Biochemist: The target is a Lysobacter RelE/ParE family toxin from a type II toxin-antitoxin system, possibly just one domain: MIRFAPRAVADLEALHAYLSRHAGYVRADHELASLVDWCGSFSIFPHRGTLRDDVLPGLRVAHHRERTAVALRVDEAHARVAILAVYPRGRDVDAALQTIGA

The starting design is a 94-residue minibinder: MASEKEKEYLKELVDAVEALLEYAEGKMPPEEVKKIIKEGKKILKEMEDSEEKVTLGVFVHLFSFFVDNGEPPSELPEYKGLLLELLEKIKKKL

Computed backbone of the complex, before any changes:
């Protein structure tokens, strides 16, 4: 089961708005759909990305198309993956991850 | 100032958001909401740019993903609160 946390939904809204402004709605909408569909792959391959247990137990960071980073947490006991945050291209992910643990 | 065509689109989006809320509450079968999502995607492409269009676009993709994968939003009310806020914003433009 894949769940999007409220922070991740807000990040997706911000990303969609940014892409719509710079590339137009149709292109931005396609990119967003691709990202959401790619997040579905974690239901099959939940251990993708770089493990960041130093920030939060079970936290991983994976990159979509070498651009957008997604922070996710795997809950093996309940067979769930939570998408916690979405970071656009150019974001200092290491710095951004410090706010997830707070 | 919304044109008559834009007001018709907004009315259809109200129906779409209400359907997403019903699906999130377990009150709508996935086959029915999938049809509404498909029409919502079409309408959104034709509408004028707005904050509401961008936000609804995100939810349309998230719920399309949940429906296609048989994974309804089941445990957390965060989607409901966000959808209710969106519904209020759309209704204010009518």
């Amino acid at each position: 089961m894949i769940r999007f946390a409220p922070r991740a939904v807000a990040d997706l809204e911000a990303l969609h708005a940014y892409l719509s402004r710079h590339a137009g709605y149709v292109r931005a909408d396609h990119e967003l759909a691709s990202l959401v569909d790619w997040c579905g792959s974690f239901s099959i391959f939940p251990h993708r990305g770089t493990l960041r247990d130093d920030v939060l137990p079970g936290l991983r960071v994976a990159h979509h198309r070498e651009r957008t980073a997604v922070a996710l947490r795997v809950d093996e006991a309940h067979a769930r993956v939570a998408i916690l945050a979405v970071y656009p291209r150019g974001r200092d992910v290491d710095a951004a991850l410090q706010t997830i643990g707070a | 100032m919304a044109s008559e065509k834009e007001k018709e689109y907004l009315k259809e989006l109200v129906d779409a958001v209400e359907a997403l809320l019903e699906y999130a509450e377990g009150k709508m079968p996935p086959e029915e909401v999938k049809k509404i999502i498909k029409e919502g995607k079409k309408i959104l492409k034709e509408m004028e740019d707005s904050e509401e269009k961008v936000t609804l676009g995100v939810f349309v993709h998230l719920f399309s993903f949940f429906v296609d994968n048989g994974e309804p939003p089941s445990e957390l009310p965060e989607y409901k609160g966000l959808l209710l806020e969106l519904l209020e914003k759309i209704k204010k433009k009518l």

Where do they meet?

Structural biologist: Binder helix 3 lies along a helical face of the target, including L12, H16, Y25, L32 and V36. Helix 4 reaches the target's strand residues M1, R3, F4 and R80. Every structure and binding effect here is a computed prediction, not a measurement.

Biochemist: Take that design as the template, meaning the best so far. Is it improved by G57L with E78N?

Structural biologist: It appears not; predicted binding worsens sharply, and no reliable complex emerges. G57, in helix 3, grazes target H16, Y25 and L32, so leucine may be too bulky there. Asparagine also removes the charge that E78, in helix 4, pairs with target R3. Either could be responsible.

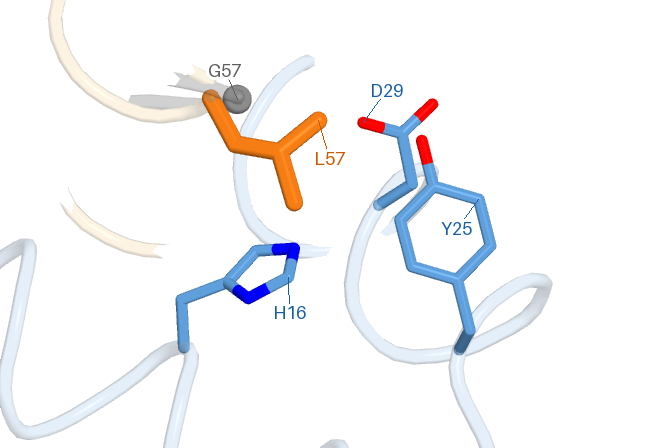
G57L near target H16, Y25 and D29, with the old side chain gray, the new one orange and target residues blue. These views use one predicted model apiece and draw its polar contacts as dashes; the discussion ignores those that don't recur across predictions.

Biochemist: Would the binder bind better or worse after L62A and S74L?

Structural biologist: Much worse, apparently, with no dependable predicted pose. L62, in helix 3, nestles against target F4 and V36, and alanine probably leaves a hydrophobic cavity. S74, in helix 4, has no lasting target contact to lose.

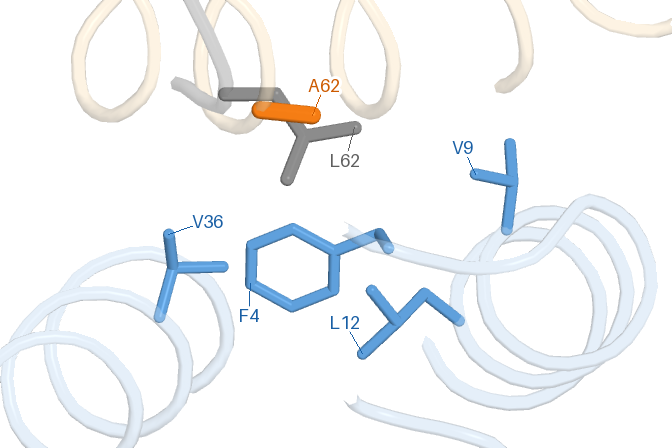
L62A with target F4, V9, L12 and V36.

Biochemist: How is the thermodynamic favorability of binding affected by V58L and E78K?

Structural biologist: It goes down in the prediction. Leucine in helix 3 keeps valine's contacts with target L12, E13 and L32 but loses H16. Lysine puts a positive charge beside target R3, plausibly turning attraction into repulsion. Binder T55 gains a hydrogen bond to target E13, while binder E71 leaves target M1.

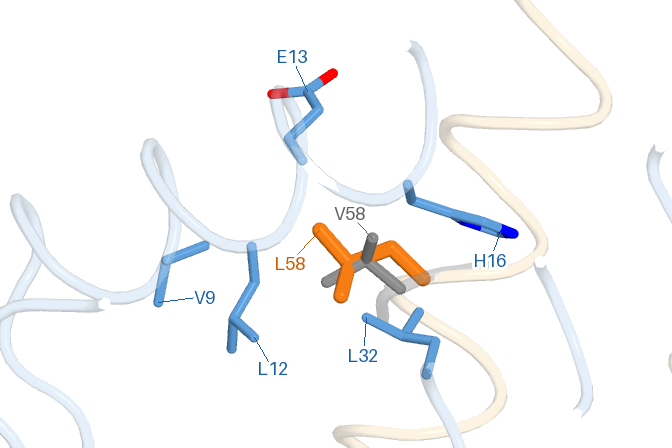
V58L among target L12, E13, H16 and L32.

Biochemist: Predict the consequence of D49N and L76M for target engagement.

Structural biologist: Probably no change. Loop position 49 only brushes target Y25 as either residue, and position 76 in helix 4 makes no persistent target contact. The template stays.

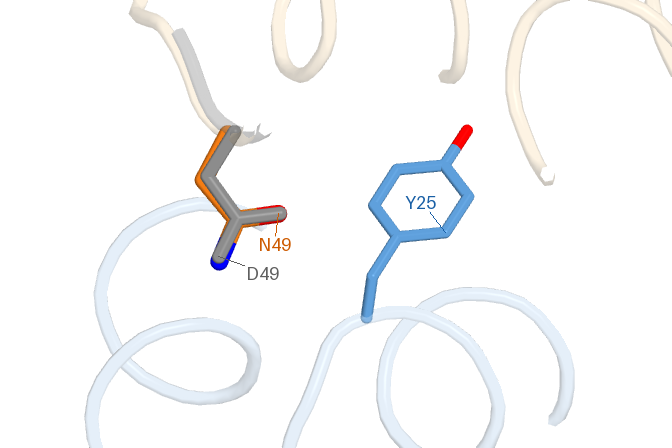
D49N beside target Y25.

Biochemist: Is the E48P, L84E variant expected to keep, gain or lose binding?

Structural biologist: It is predicted to keep it. Neither loop position 48 nor position 84 in helix 4 engages the target steadily, before or after, which probably explains why such different chemistry is tolerated. Neither replacement is adopted.

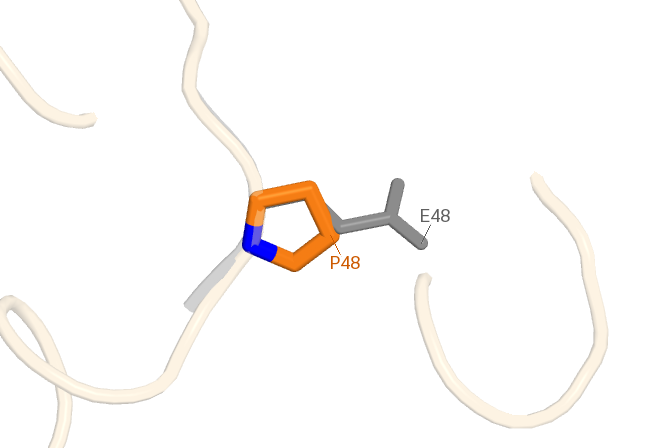
E48P, with no target residue close enough to draw.

Biochemist: Do E75W and L76Y improve the binder?

Structural biologist: It appears not; computed binding is far weaker, and the pose becomes uncertain. E75, in helix 4, rests against target M1 and forms a salt bridge with target R80, which tryptophan cannot do. Position 76 tolerated methionine, but tyrosine is bulkier and may contribute too.

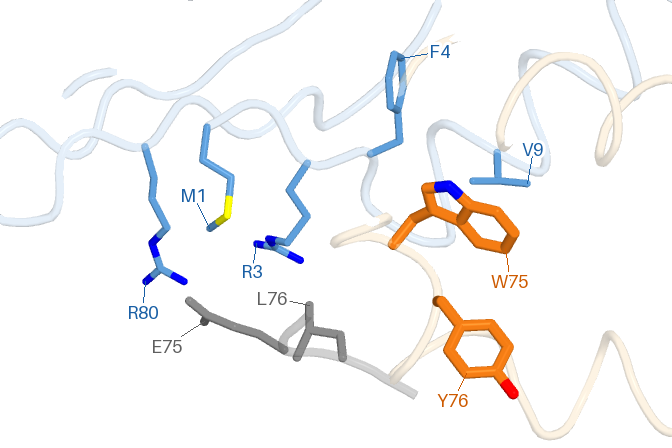
E75W and L76Y laid onto the earlier design's pose, with target M1, R3, F4 and R80.

Biochemist: Would binding be better or worse with V54H and F59H?

Structural biologist: Better, by prediction, and this becomes the template. Both sit in helix 3. V54 has a backbone hydrogen bond to target H16; histidine also hydrogen-bonds to H16 and preserves the contacts with H16 and A17. H59 only skims target V9 and E13, whereas phenylalanine leaned on V9.

Elsewhere, binder D49 gains a salt bridge to target R21, K45 takes over from L44 against target Y25, H61 reaches target L32, and V58 loses target H16. The benefit may come from this resettling, and neither histidine can be credited alone.

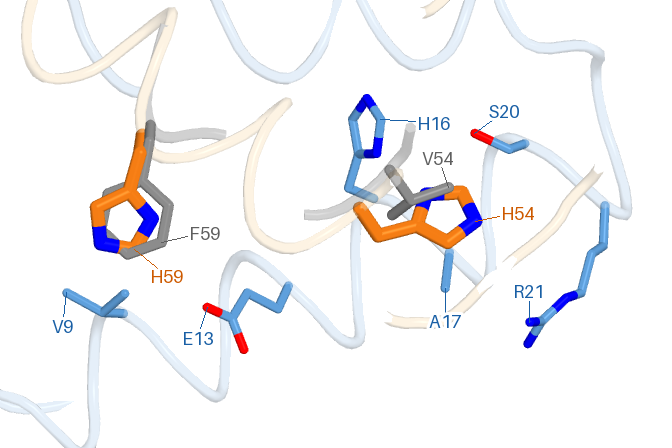
V54H and F59H with target V9, E13, H16, A17 and R21.

Biochemist: What do K53H and E71N do to the favorability of binding?

Structural biologist: It falls steeply in the prediction. Position 53 in helix 3 still lies against target Y25, and loop position 71 still grazes target M1. Binder D49 loses its bridge to target R21, but the local contacts don't explain so large a drop.

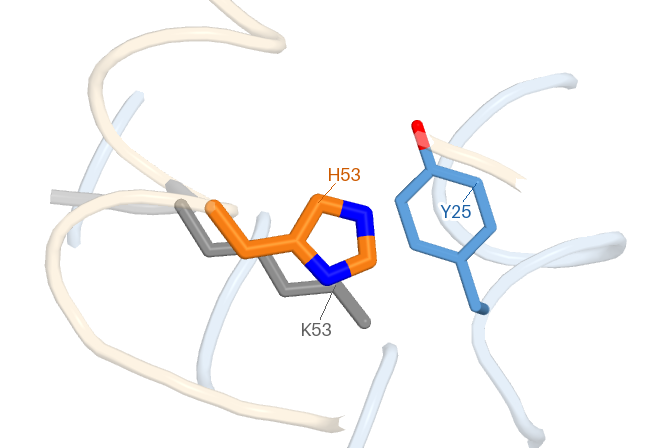
K53H beside target Y25.

Biochemist: What is your prediction for target engagement after K53R and L62A?

Structural biologist: Probably much weaker engagement, with no trustworthy pose. Arginine retains the charge of the lysine lying against target Y25, but alanine again shortens the side chain meeting target F4 and V36. That repeat casts suspicion on L62A, although it never appears alone.

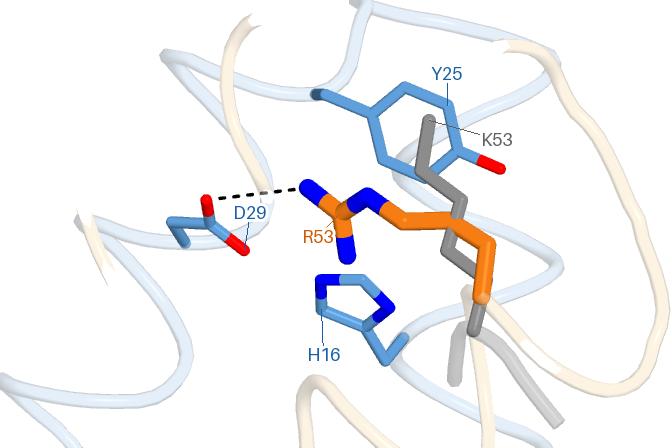
K53R with target H16, Y25 and D29.

Biochemist: Should a variant with E71R and E78K keep, gain or lose binding?

Structural biologist: It is expected to lose a great deal. Arginine makes fuller contact with target M1 and I2. Lysine trades the bridge to target R3 for a hydrogen bond to the target's F4 backbone and contact with P6. Binder D49 and E75 lose their salt bridges too, and K45 leaves target Y25. Added positive charge probably suits this arginine-bearing surface poorly.

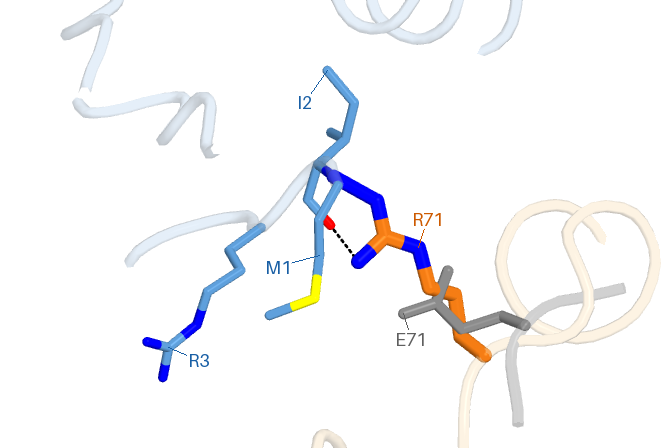
E71R with target M1, I2 and R3.

Biochemist: Is the template improved by K53F and H54I?

Structural biologist: It appears not; modelled binding is much worse. Phenylalanine fails to keep lysine's contact with target Y25. Isoleucine still covers target H16 and A17 but lacks the hydrogen bond. Despite new contacts, including binder H59 bonding to target E13, the bridges to target R3, R21 and R80 disappear, suggesting disruption well beyond the replacements.

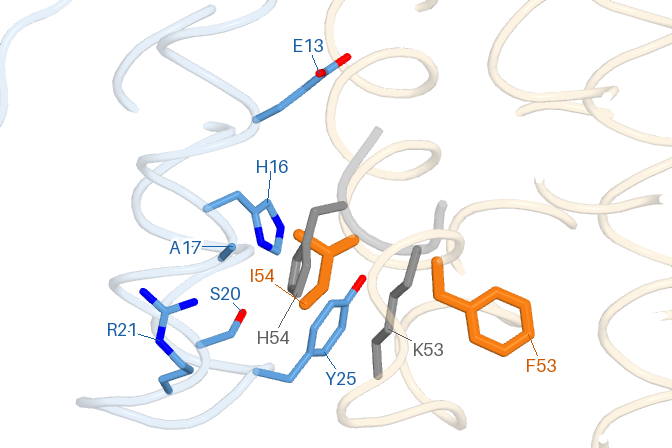
H54I and K53F with target H16, A17, R21 and Y25.

Biochemist: Would it bind better or worse after K45R and H61K?

Structural biologist: Worse, the prediction says. Arginine in helix 2 only brushes target Y25 and V26, where lysine sat snugly. In helix 3, K61 keeps target L32 and A33, reaches V36 and forms a salt bridge with D37, but gives up histidine's hydrogen bond to D29. The new charge pair apparently doesn't cover the losses.

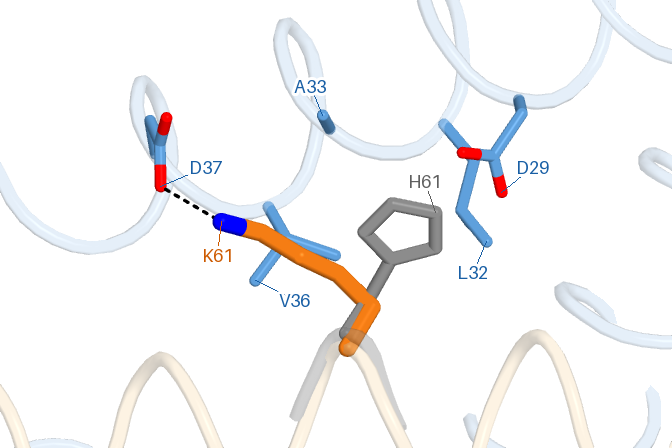
H61K with target D29, L32, A33, V36 and D37.

Biochemist: How does the favorability of binding respond to V58I and L82V?

Structural biologist: It is predicted to go down. Isoleucine keeps target L32 and gains H16 but loses L12 and E13. Valine in helix 4 loses leucine's light contact with target V9. The pose shifts, with binder D49, E51 and H54 replacing K45 and K53 around target Y25, and the bridge to target R21 breaks. An extra carbon at 58 may be hard to accommodate.

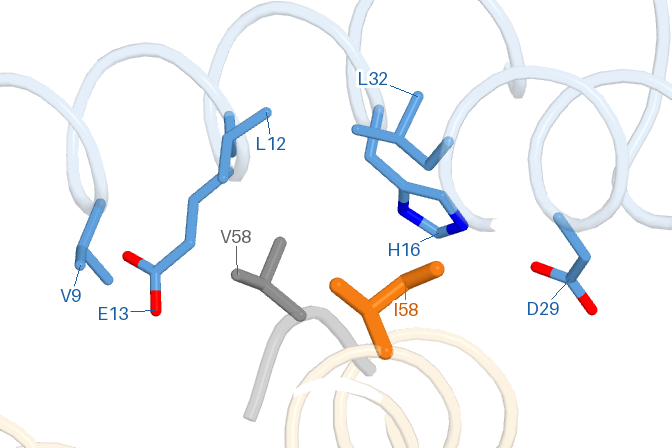
V58I among target L12, E13, H16 and L32.

Biochemist: Predict how L44V and K45Q affect target engagement.

Structural biologist: Probably weaker engagement. Position 44 in helix 2 stays at the fringe of target Y25. Glutamine keeps Y25 but loses target V26, perhaps for lack of lysine's reach. Binder E75 also loses its distant bridge to target R80, for no obvious reason.

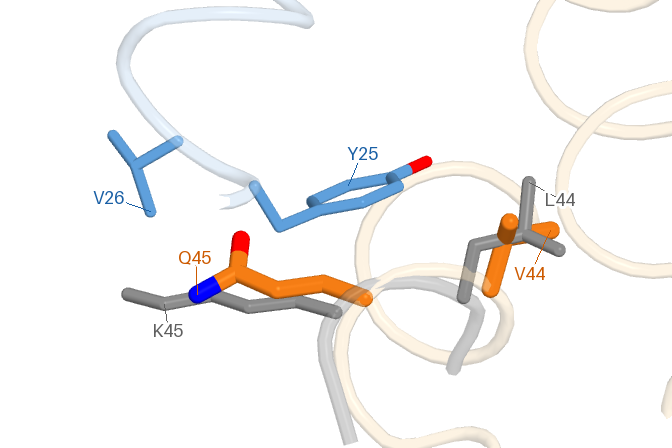
K45Q and L44V with target Y25 and V26.

Biochemist: Is the D49W, E78A variant expected to keep, gain or lose binding?

Structural biologist: It is likely to lose heavily, on the prediction. Tryptophan merely skims target S20 and R21, and alanine skims target P6, so the salt bridges to R21 and R3 are both gone. That probably outweighs the new contacts from binder V58 and H59. D49N was tolerated, but that template had no R21 bridge.

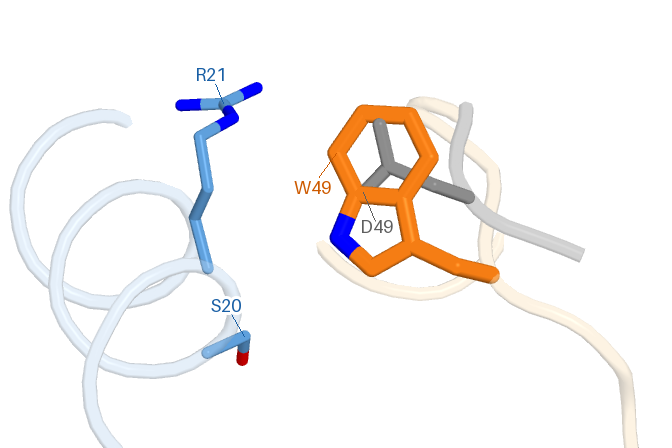
D49W with target S20 and R21.

Biochemist: Is the binder improved by K45Y and Y79F?

Structural biologist: It appears not; predicted binding worsens. Y45 keeps target Y25 and hydrogen-bonds to D29, but loses V26. In helix 4, Y79 touches target F4 and hydrogen-bonds to its backbone. Phenylalanine does neither, suggesting that the hydroxyl holds the ring in place. The bridges to target R21 and R80 also go.

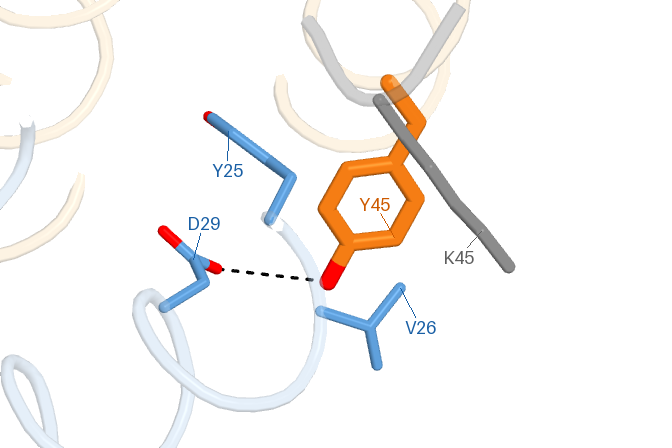
K45Y with target Y25, V26 and D29.

Biochemist: Would binding be better or worse after L44I and G57A?

Structural biologist: Far better, by prediction, and both enter the template. Isoleucine grazes target Y25 just as leucine did. Alanine sits against target H16, where glycine had no firm contact, and binder T55 gains a hydrogen bond to target E13. A methyl group may fill a gap too small for leucine while steadying the helix, though L44I could contribute.

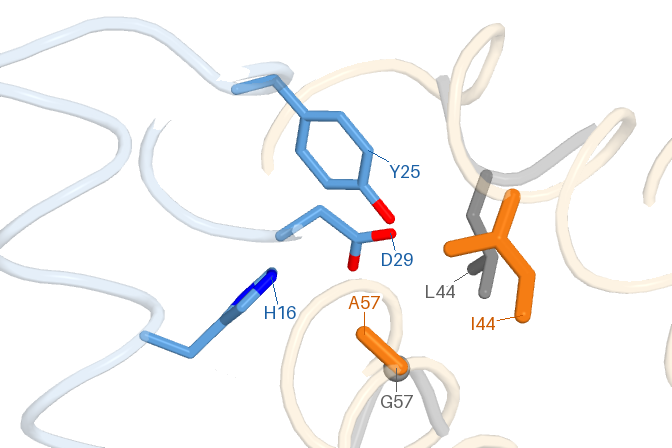
G57A and L44I with target H16, Y25 and D29.

Biochemist: How is the favorability of binding affected by T55S and E71F?

Structural biologist: It goes up in the prediction, so both are kept. Serine in helix 3 preserves threonine's contact and hydrogen bond with target E13. E71, in this template, touches target M1 and hydrogen-bonds to the I2 backbone. Phenylalanine gives up that bond and lies against both residues. Covering these hydrophobic side chains plausibly helps, although its effect isn't separated from serine's.

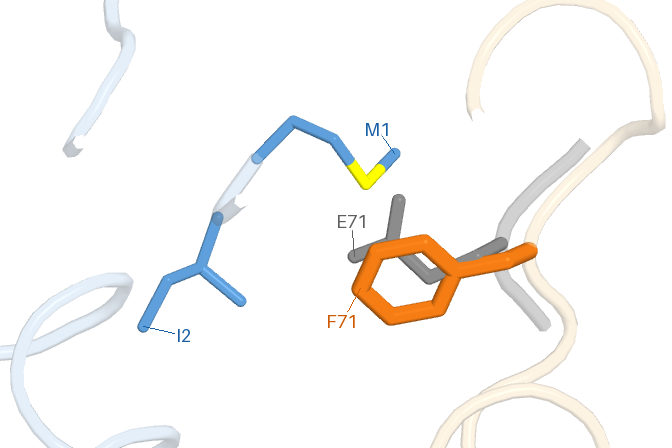
E71F with target M1 and I2.

Biochemist: Which design is best overall?

Structural biologist: This last one, carrying L44I, V54H, T55S, G57A, F59H and E71F. It is predicted to bind far better than the start, with a confidently modelled interface: MASEKEKEYLKELVDAVEALLEYAEGKMPPEEVKKIIKEGKKIIKEMEDSEEKHSLAVHVHLFSFFVDNGFPPSELPEYKGLLLELLEKIKKKL

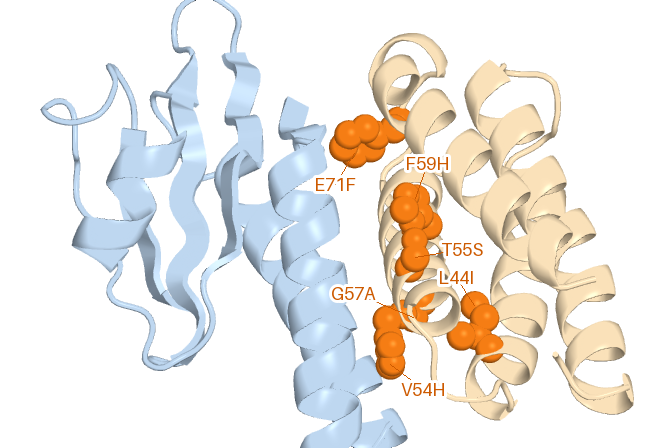
The final complex, with the target pale blue, the binder pale orange and side chains differing from the start as orange spheres.

Biochemist: So what does this target want from a binder?

Structural biologist: The predictions favor a closely fitted hydrophobic center on helix 3: alanine at 57 against target H16, valine at 58 against L12 and L32, and leucine at 62 against F4 and V36. Binder F65, F66 and F71 extend that cover over the target's M1, I2 and F4, though F65 and F66 were never varied.

Around it, they favor hydrogen bonds from binder H54, S55, H61 and Y79 to target H16, E13, D29 and the F4 backbone, respectively. Acidic side chains at 49, 75 and 78 pair with target R21, R80 and R3, and lysines at 45 and 53 lie against target Y25.

They argue against enlarging 58, going as large as leucine at 57, shrinking 62, removing the hydroxyl at 79, swapping those lysines, or stripping the paired acids, especially by putting positive charge near target R3. Because the replacements came in pairs, each of these preferences remains an inference.